# Nanobody mutations at a helical site on ribosomal protein bS20

The site on small ribosomal subunit protein bS20 from Chloroflexota poses a mixed chemical problem. Its helices expose aromatic and aliphatic side chains beside basic ones, while a neighbouring loop carries both positive and negative charge. A binder must cover the nonpolar surface without leaving nearby polar groups buried and unpaired.

Target sequence: MPNRKQGNKAARTAERKRLRNRLVRRSVKTLVTKAKSAVDAREESAYQKTKLAISSVDKAVSKGVIHRNKGARLKSLLMRNLGKGQGATG

Starting nanobody: QVQLQESGGGLVQAGGSLRLSCAASGTTISTYNSGWYRQAPGKEREFVAAIYRDGWTLYADSVKGRFTISRDNAKNTVYLQMNSLKPEDTAVYYCAVSRSNFPGRRGYDYWGQGTQVTVSS

Predicted complex (target, then binder):
Amino acid sequence: MPNRKQGNKAARTAERKRLRNRLVRRSVKTLVTKAKSAVDAREESAYQKTKLAISSVDKAVSKGVIHRNKGARLKSLLMRNLGKGQGATG
Amino acid sequence: QVQLQESGGGLVQAGGSLRLSCAASGTTISTYNSGWYRQAPGKEREFVAAIYRDGWTLYADSVKGRFTISRDNAKNTVYLQMNSLKPEDTAVYYCAVSRSNFPGRRGYDYWGQGTQVTVSS
């Protein structure tokens, strides 16, 4: 039964990686949604939530969970959304 | 008394560059979020760029890649470097400061009097 011991370690490692990656993707989605909602509602916290969402995207790219091109697009959308919310009052 | 004074506006040909300055007196500019807004005749005032207290910057889509906001805390001044100017950039440019991170709902604490930028084709 060659490679059984090595196969079991590889299976456990793959399982931990799949779980980590799903948690990271879920966290990014949550933070991006919260940032967009805060901008749409014109909340004072929109700035901080946008920064948190951008940080989560950067971390996901660093971990290889999100491709760098998708990360760049997400960050651009987040910044664009915040900028649209900075409309003039007056 | 807090005052903001814009300068650096003028007439420039399309494709040219200008640098606007917003000098603050009566306060320390770095304790505020700072922004540039513009208003063309017959149009509503619109957001151009912002720099937050922590140095984070933000741009309207129409100016991204062409305009750069910066702050010199030692000179108590906020700048707007405007490159590749277009006739549609013609407007009165205002600087403004706020304690709010999202002043569109609460308004700005102080505004400058504005500086005219005119871009000819």

Numbering is sequential along each chain and follows no antibody scheme. All structures and changes in binding are computed, and none has been checked by measurement.

In the starting design, the nanobody's CDR2 lies against target Y47, K51, I54, M79 and L82. CDR3 reaches the loop around target R42 and E44, and framework residues meet target R80, G83, Q86 and A88. Every mutation is made in the binder and compared with the baseline, the best design up to that point.

## Trial 1: Position 58

Should the binder carry L to Y at position 58, its predicted affinity will fall sharply. This CDR2 leucine rests against target M79 and L82, whereas the tyrosine variant cannot be placed reliably. A rigid ring with a hydroxyl may be too bulky for that nonpolar patch.

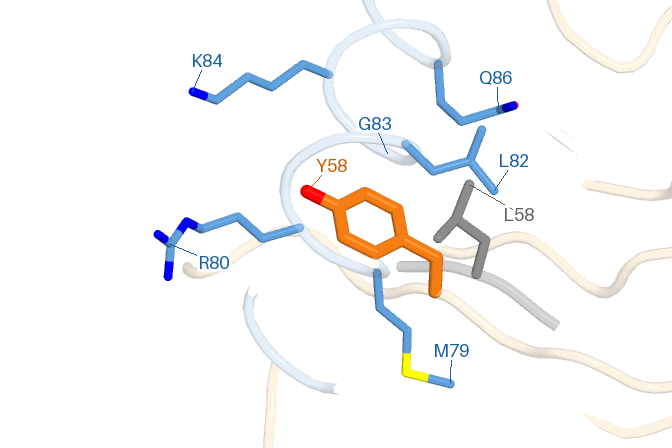
L to Y at position 58 near target M79, L82 and G83, with the old side chain gray, the new one orange and target residues blue. Here and below, any dashes link polar atoms that lie close in one sampled model; the text follows the consensus of the predictions, so the two can differ.

## Trial 2: Position 58

Assuming the binder acquires L to A at position 58, the modelled complex will be far less stable. Its geometry is also uncertain. A methyl group probably cannot reach across target M79 and L82 as leucine does, so removing bulk appears no better tolerated than adding it.

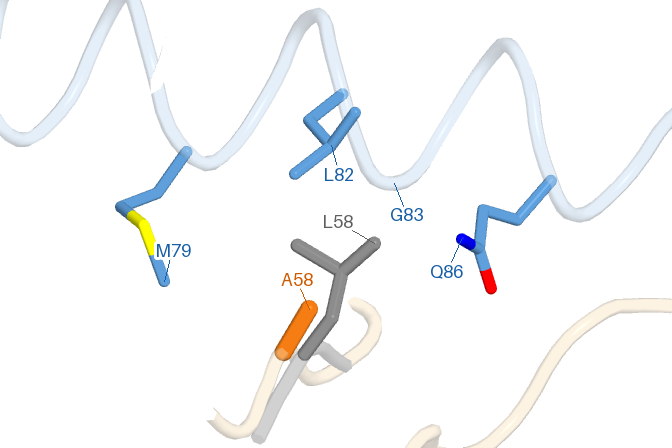
L to A at position 58 near target M79, L82 and Q86.

## Trial 3: Position 102

The variant with F to S at position 102 is predicted to bind about as strongly as the baseline. In CDR3, phenylalanine touches target R42, A46, L82, G85 and Q86. Serine gives up these contacts and hydrogen-bonds to the backbone of target E43, which may offset the lost packing. The starting design remains the baseline.

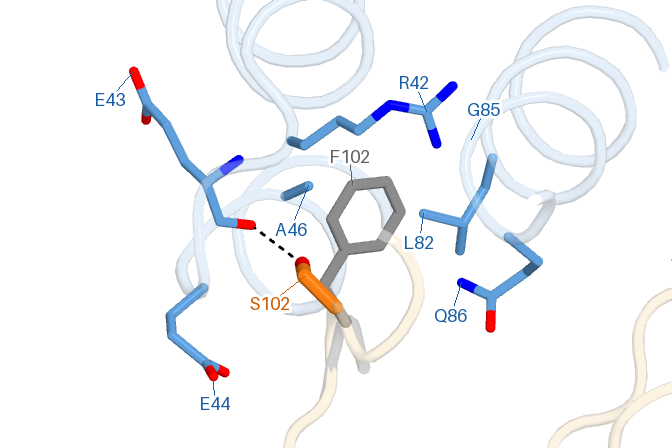
F to S at position 102 near target R42, E43, A46 and L82.

## Trial 4: Positions 58 and 101

Here L to Y at position 58, with N to F at position 101, greatly lowers predicted binding. No dependable binding mode emerges. In the baseline, binder N101 lies against target Y47 and bonds through its backbone to target E44. Tyrosine at 58 is already harmful alone, so the effect of F101 cannot be read, beyond its failure to rescue the variant.

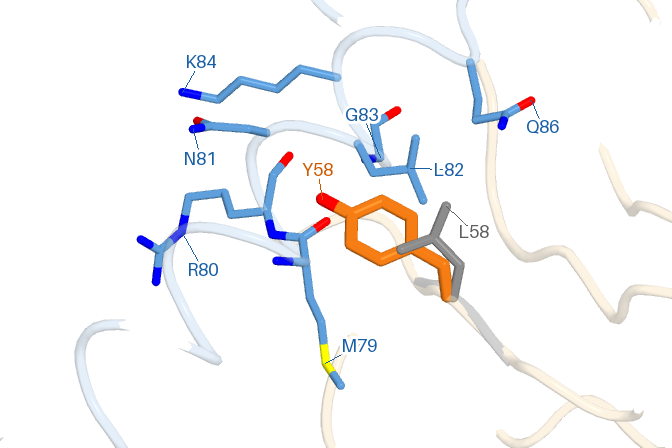
L to Y at position 58 near target M79, L82 and G83, with the variant superimposed on the earlier design's pose.

## Trial 5: Positions 52 and 56

Should the binder carry Y to W at position 52 and W to F at position 56, its predicted affinity will rise. Both positions lie in CDR2. Binder Y52 touches target Y47 and hydrogen-bonds to Q86; tryptophan loses that bond but lies against Y47, L82 and Q86. At 56, phenylalanine keeps target Y47 and I54, releases K51 and L82, and gains M79.

Contact with target L82 thus passes from position 56 to 52. The rings may share the nonpolar surface better this way, although neither mutation can be credited alone. The pair enters the baseline.

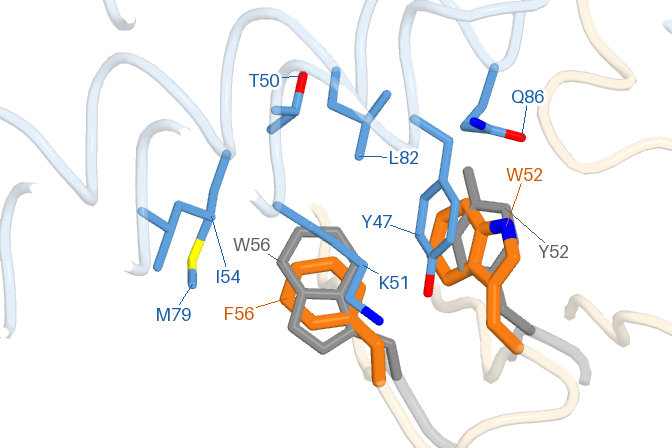
Y to W at position 52 and W to F at position 56 near target Y47, I54, M79, L82 and Q86.

## Trial 6: Position 58

Assuming the binder acquires L to P at position 58, the complex is expected to be much less stable. Leucine now covers target G83 as well as M79 and L82, while the proline variant has no well-defined placement. Proline is nonpolar, but it lacks leucine's reach and may distort the binder's backbone.

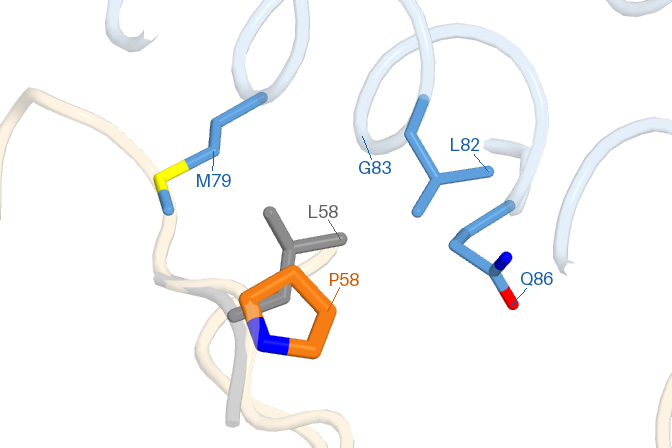
L to P at position 58 near target M79, L82 and G83, with the variant overlaid on the earlier design's pose.

## Trial 7: Position 52

Built from the baseline, the variant with W to L at position 52 is by far the weaker binder in the prediction. How it would sit is unresolved. Tryptophan spans target Y47, L82 and Q86, and leucine probably offers too little flat surface to do the same.

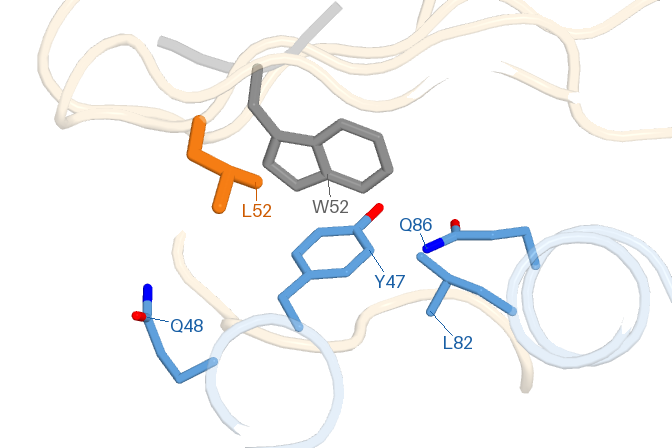
W to L at position 52 near target Y47, L82 and Q86.

## Trial 8: Positions 56 and 102

Here F to I at position 56, with F to Y at position 102, sharply lowers computed binding. The model yields no trustworthy arrangement. In the baseline, binder F56 covers target Y47, I54 and M79, while binder F102 sits among target V39, R42, A46, L82 and G85. Losing the ring at 56 or burying a hydroxyl at 102 could each be costly, and the trial cannot separate them.

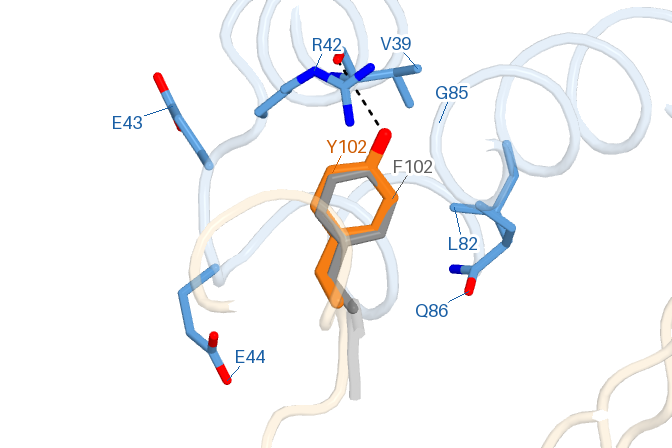
F to Y at position 102 near target V39, R42, L82 and G85.

## Trial 9: Position 105

Should the binder carry R to A at position 105, its affinity is expected to rise. This CDR3 arginine only grazes target R42 in the baseline, whereas alanine settles against it. Removing a long, positive side chain from beside another plausibly relieves repulsion and allows a closer approach. A105 is carried forward.

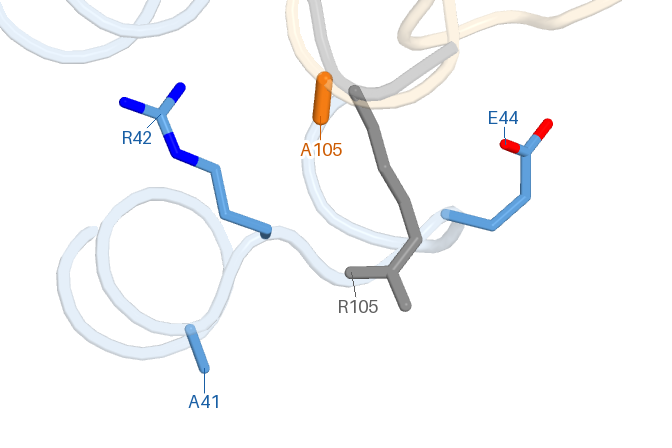
R to A at position 105 near target A41, R42 and E44.

## Trial 10: Position 100

Assuming the binder acquires S to R at position 100, the modelled complex will be more stable. Serine hydrogen-bonds to target E44, and arginine forms a salt bridge with it, while binder R106 loses its own bridge to that glutamate.

Other CDR3 contacts shift too. Binder F102 gains contact with target E44, and binder A105 leaves target R42 to form backbone-to-backbone hydrogen bonds with target Q86 and A88. Since one salt bridge replaces another, the gain may owe as much to this rearrangement as to charge. R100 joins the baseline.

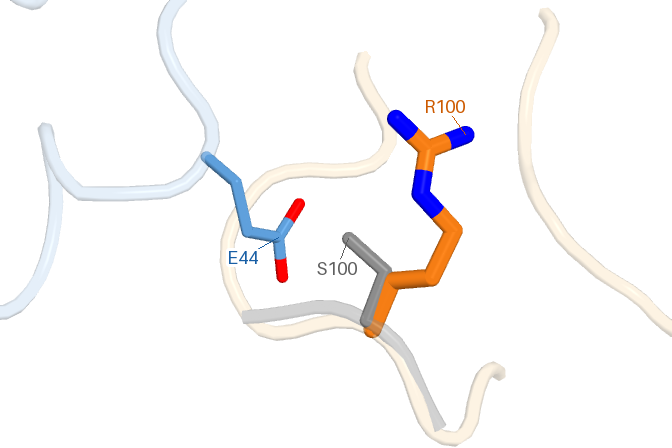
S to R at position 100 near target E44.

## Trial 11: Position 102

The variant with F to I at position 102 is predicted to be a much weaker binder than the baseline. It finds no convincing placement. Phenylalanine now touches target V39, R42, E44, A46, L82 and G85, and a branched side chain may fit poorly where a flat ring lies. Lost packing need not be the whole cause, since serine is tolerated in the starting design.

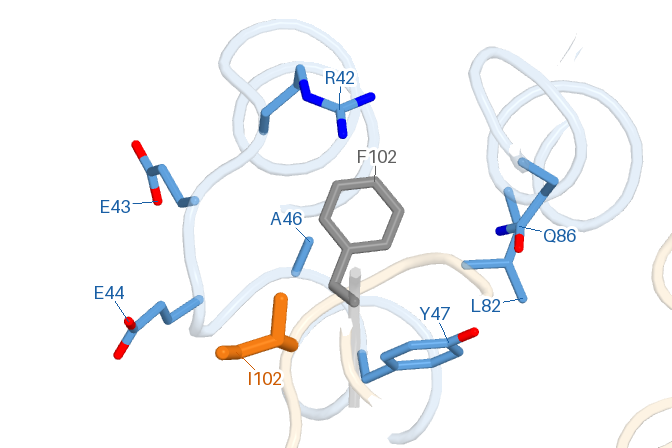
F to I at position 102 near target R42, E44, A46 and L82.

## Trial 12: Positions 54 and 56

Here D to T at position 54, with F to P at position 56, greatly lowers predicted binding. The resulting structure is too uncertain to interpret. In CDR2, D54 hydrogen-bonds to target Y47 and forms a salt bridge with target K51, a charge pair that threonine cannot supply. Proline removes the ring covering target Y47, I54 and M79 and constrains the backbone. Either mutation could account for the decline.

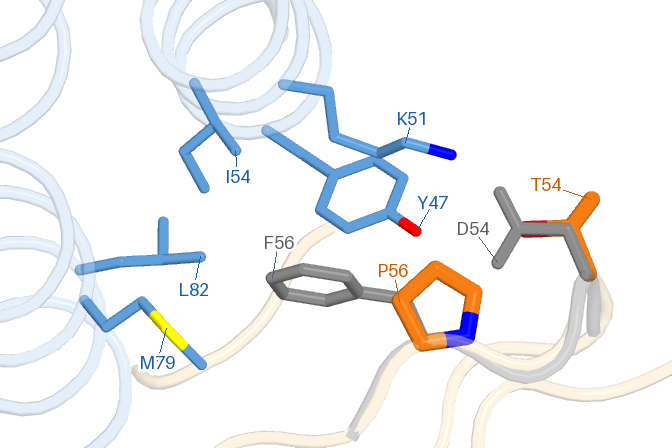
D to T at position 54 and F to P at position 56 near target Y47, K51, I54 and M79, with the variant superimposed on the earlier design's pose.

## Trial 13: Position 102

Should the binder carry F to L at position 102, its computed affinity will fall steeply. As with isoleucine, the variant cannot be positioned with confidence. Nonpolar character alone seems insufficient between target V39, A46 and L82. Leucine may neither match the ring's shape nor offer the compensating hydrogen bond seen with serine.

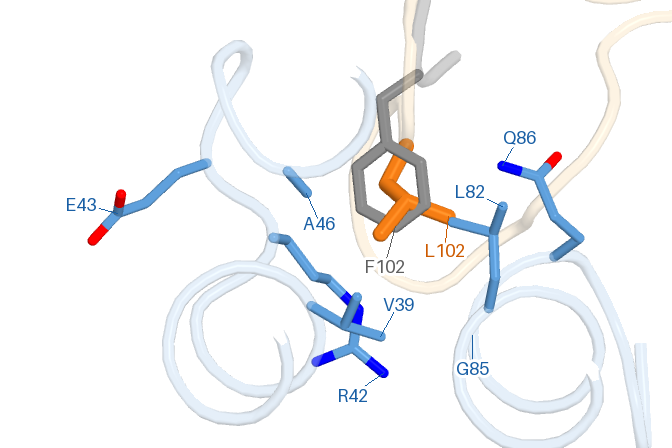
F to L at position 102 near target V39, R42, A46 and L82.

## Trial 14: Position 58

Assuming the binder acquires L to Q at position 58, the predicted complex will be far less stable. No reliable interface is obtained. Glutamine is close to leucine in size, but it would bring an amide to target M79, L82 and G83, probably shedding water without finding good hydrogen-bonding partners.

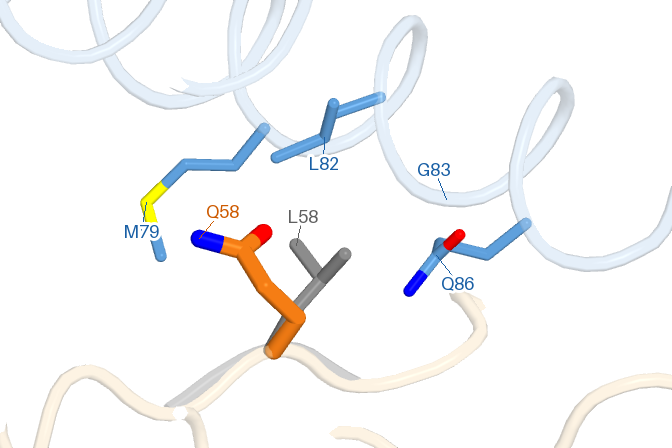
L to Q at position 58 near target M79, L82 and G83, with the variant overlaid on the earlier design's pose.

## Trial 15: Positions 52 and 101

The variant with W to I at position 52 and N to F at position 101 is modelled as much weaker than the baseline. Isoleucine keeps target Y47 but loses L82 and Q86. Binder F101 retains asparagine's contacts, reaches both of those vacated residues and adds a backbone hydrogen bond to target Q86.

Elsewhere, binder D54 gains packing against target Y47, and binder F102 trades packing against target E44 for a backbone bond to it and contact with E43. Binder R100 loses its salt bridge, and binder L58 loses target G83. The new contacts apparently fail to compensate. Trial 7 makes the loss of tryptophan a likely contributor, but neither mutation is isolated here.

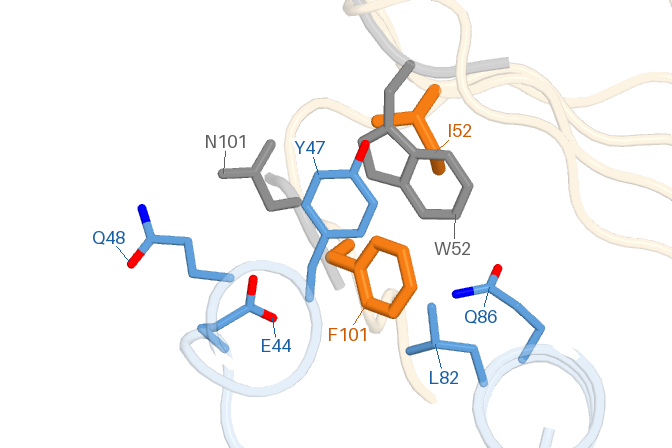
W to I at position 52 and N to F at position 101 near target E44, Y47, L82 and Q86.

## Trial 16: Position 58

Here L to A at position 58, applied to the current baseline, again lowers predicted binding sharply. Alanine makes only glancing contact with target M79 and none with L82 or G83, which supports the idea that it is too short. The salt bridge between binder R100 and target E44 also disappears, suggesting that the disturbance extends to CDR3.

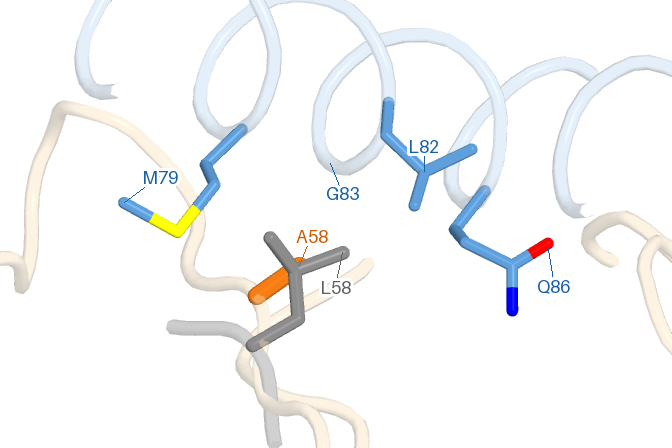
L to A at position 58 near target M79, L82 and G83.

## Trial 17: Position 105

Should the binder carry A to D at position 105, its predicted affinity will fall substantially. The variant's placement is uncertain. Alanine lies against target G87 while its backbone bonds to target Q86 and A88. A carboxylate so near the target's backbone carbonyls would probably be repelled and poorly solvated.

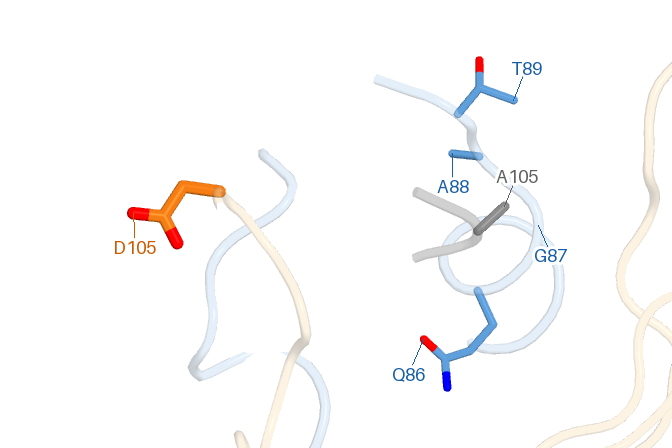
A to D at position 105 near target Q86, G87 and A88, with the variant superimposed on the earlier design's pose.

## What the predictions favor

The best design is that of trial 10, which combines Y to W at position 52, W to F at position 56, S to R at position 100 and R to A at position 105. It is predicted to bind far better than the starting nanobody, and its interface is modelled with confidence.

Final nanobody: QVQLQESGGGLVQAGGSLRLSCAASGTTISTYNSGWYRQAPGKEREFVAAIWRDGFTLYADSVKGRFTISRDNAKNTVYLQMNSLKPEDTAVYYCAVSRRNFPGARGYDYWGQGTQVTVSS

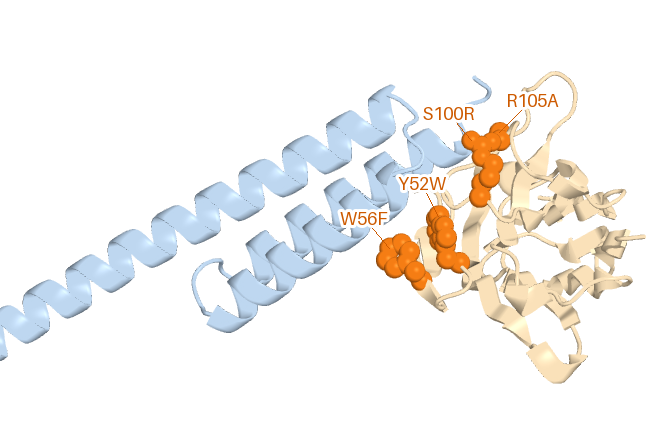
The whole final complex, with the target pale blue, the binder pale orange and side chains that differ from the start as orange spheres.

The predictions favor close nonpolar coverage of target Y47, I54, M79 and L82, supplied by binder W52, F56 and L58. Position 52 appears to need a broad aromatic ring, and phenylalanine suits 56 alongside it. Position 58 favors leucine over every smaller, larger or more polar replacement tried.

Around this core, the model pairs binder R100 with target E44, binder D54 with target K51 and binder D61 with target R80. Framework Y37 and F47 meet target Q86. Of these binder residues, only R100 is tested in isolation.

In CDR3, the predictions favor phenylalanine at 102, although serine holds level in the starting design, and a small, neutral residue at 105, where the binder's backbone pairs with the target's. They argue against aliphatic replacements at 52 or 102, a charge of either sign at 105, and giving up leucine at 58.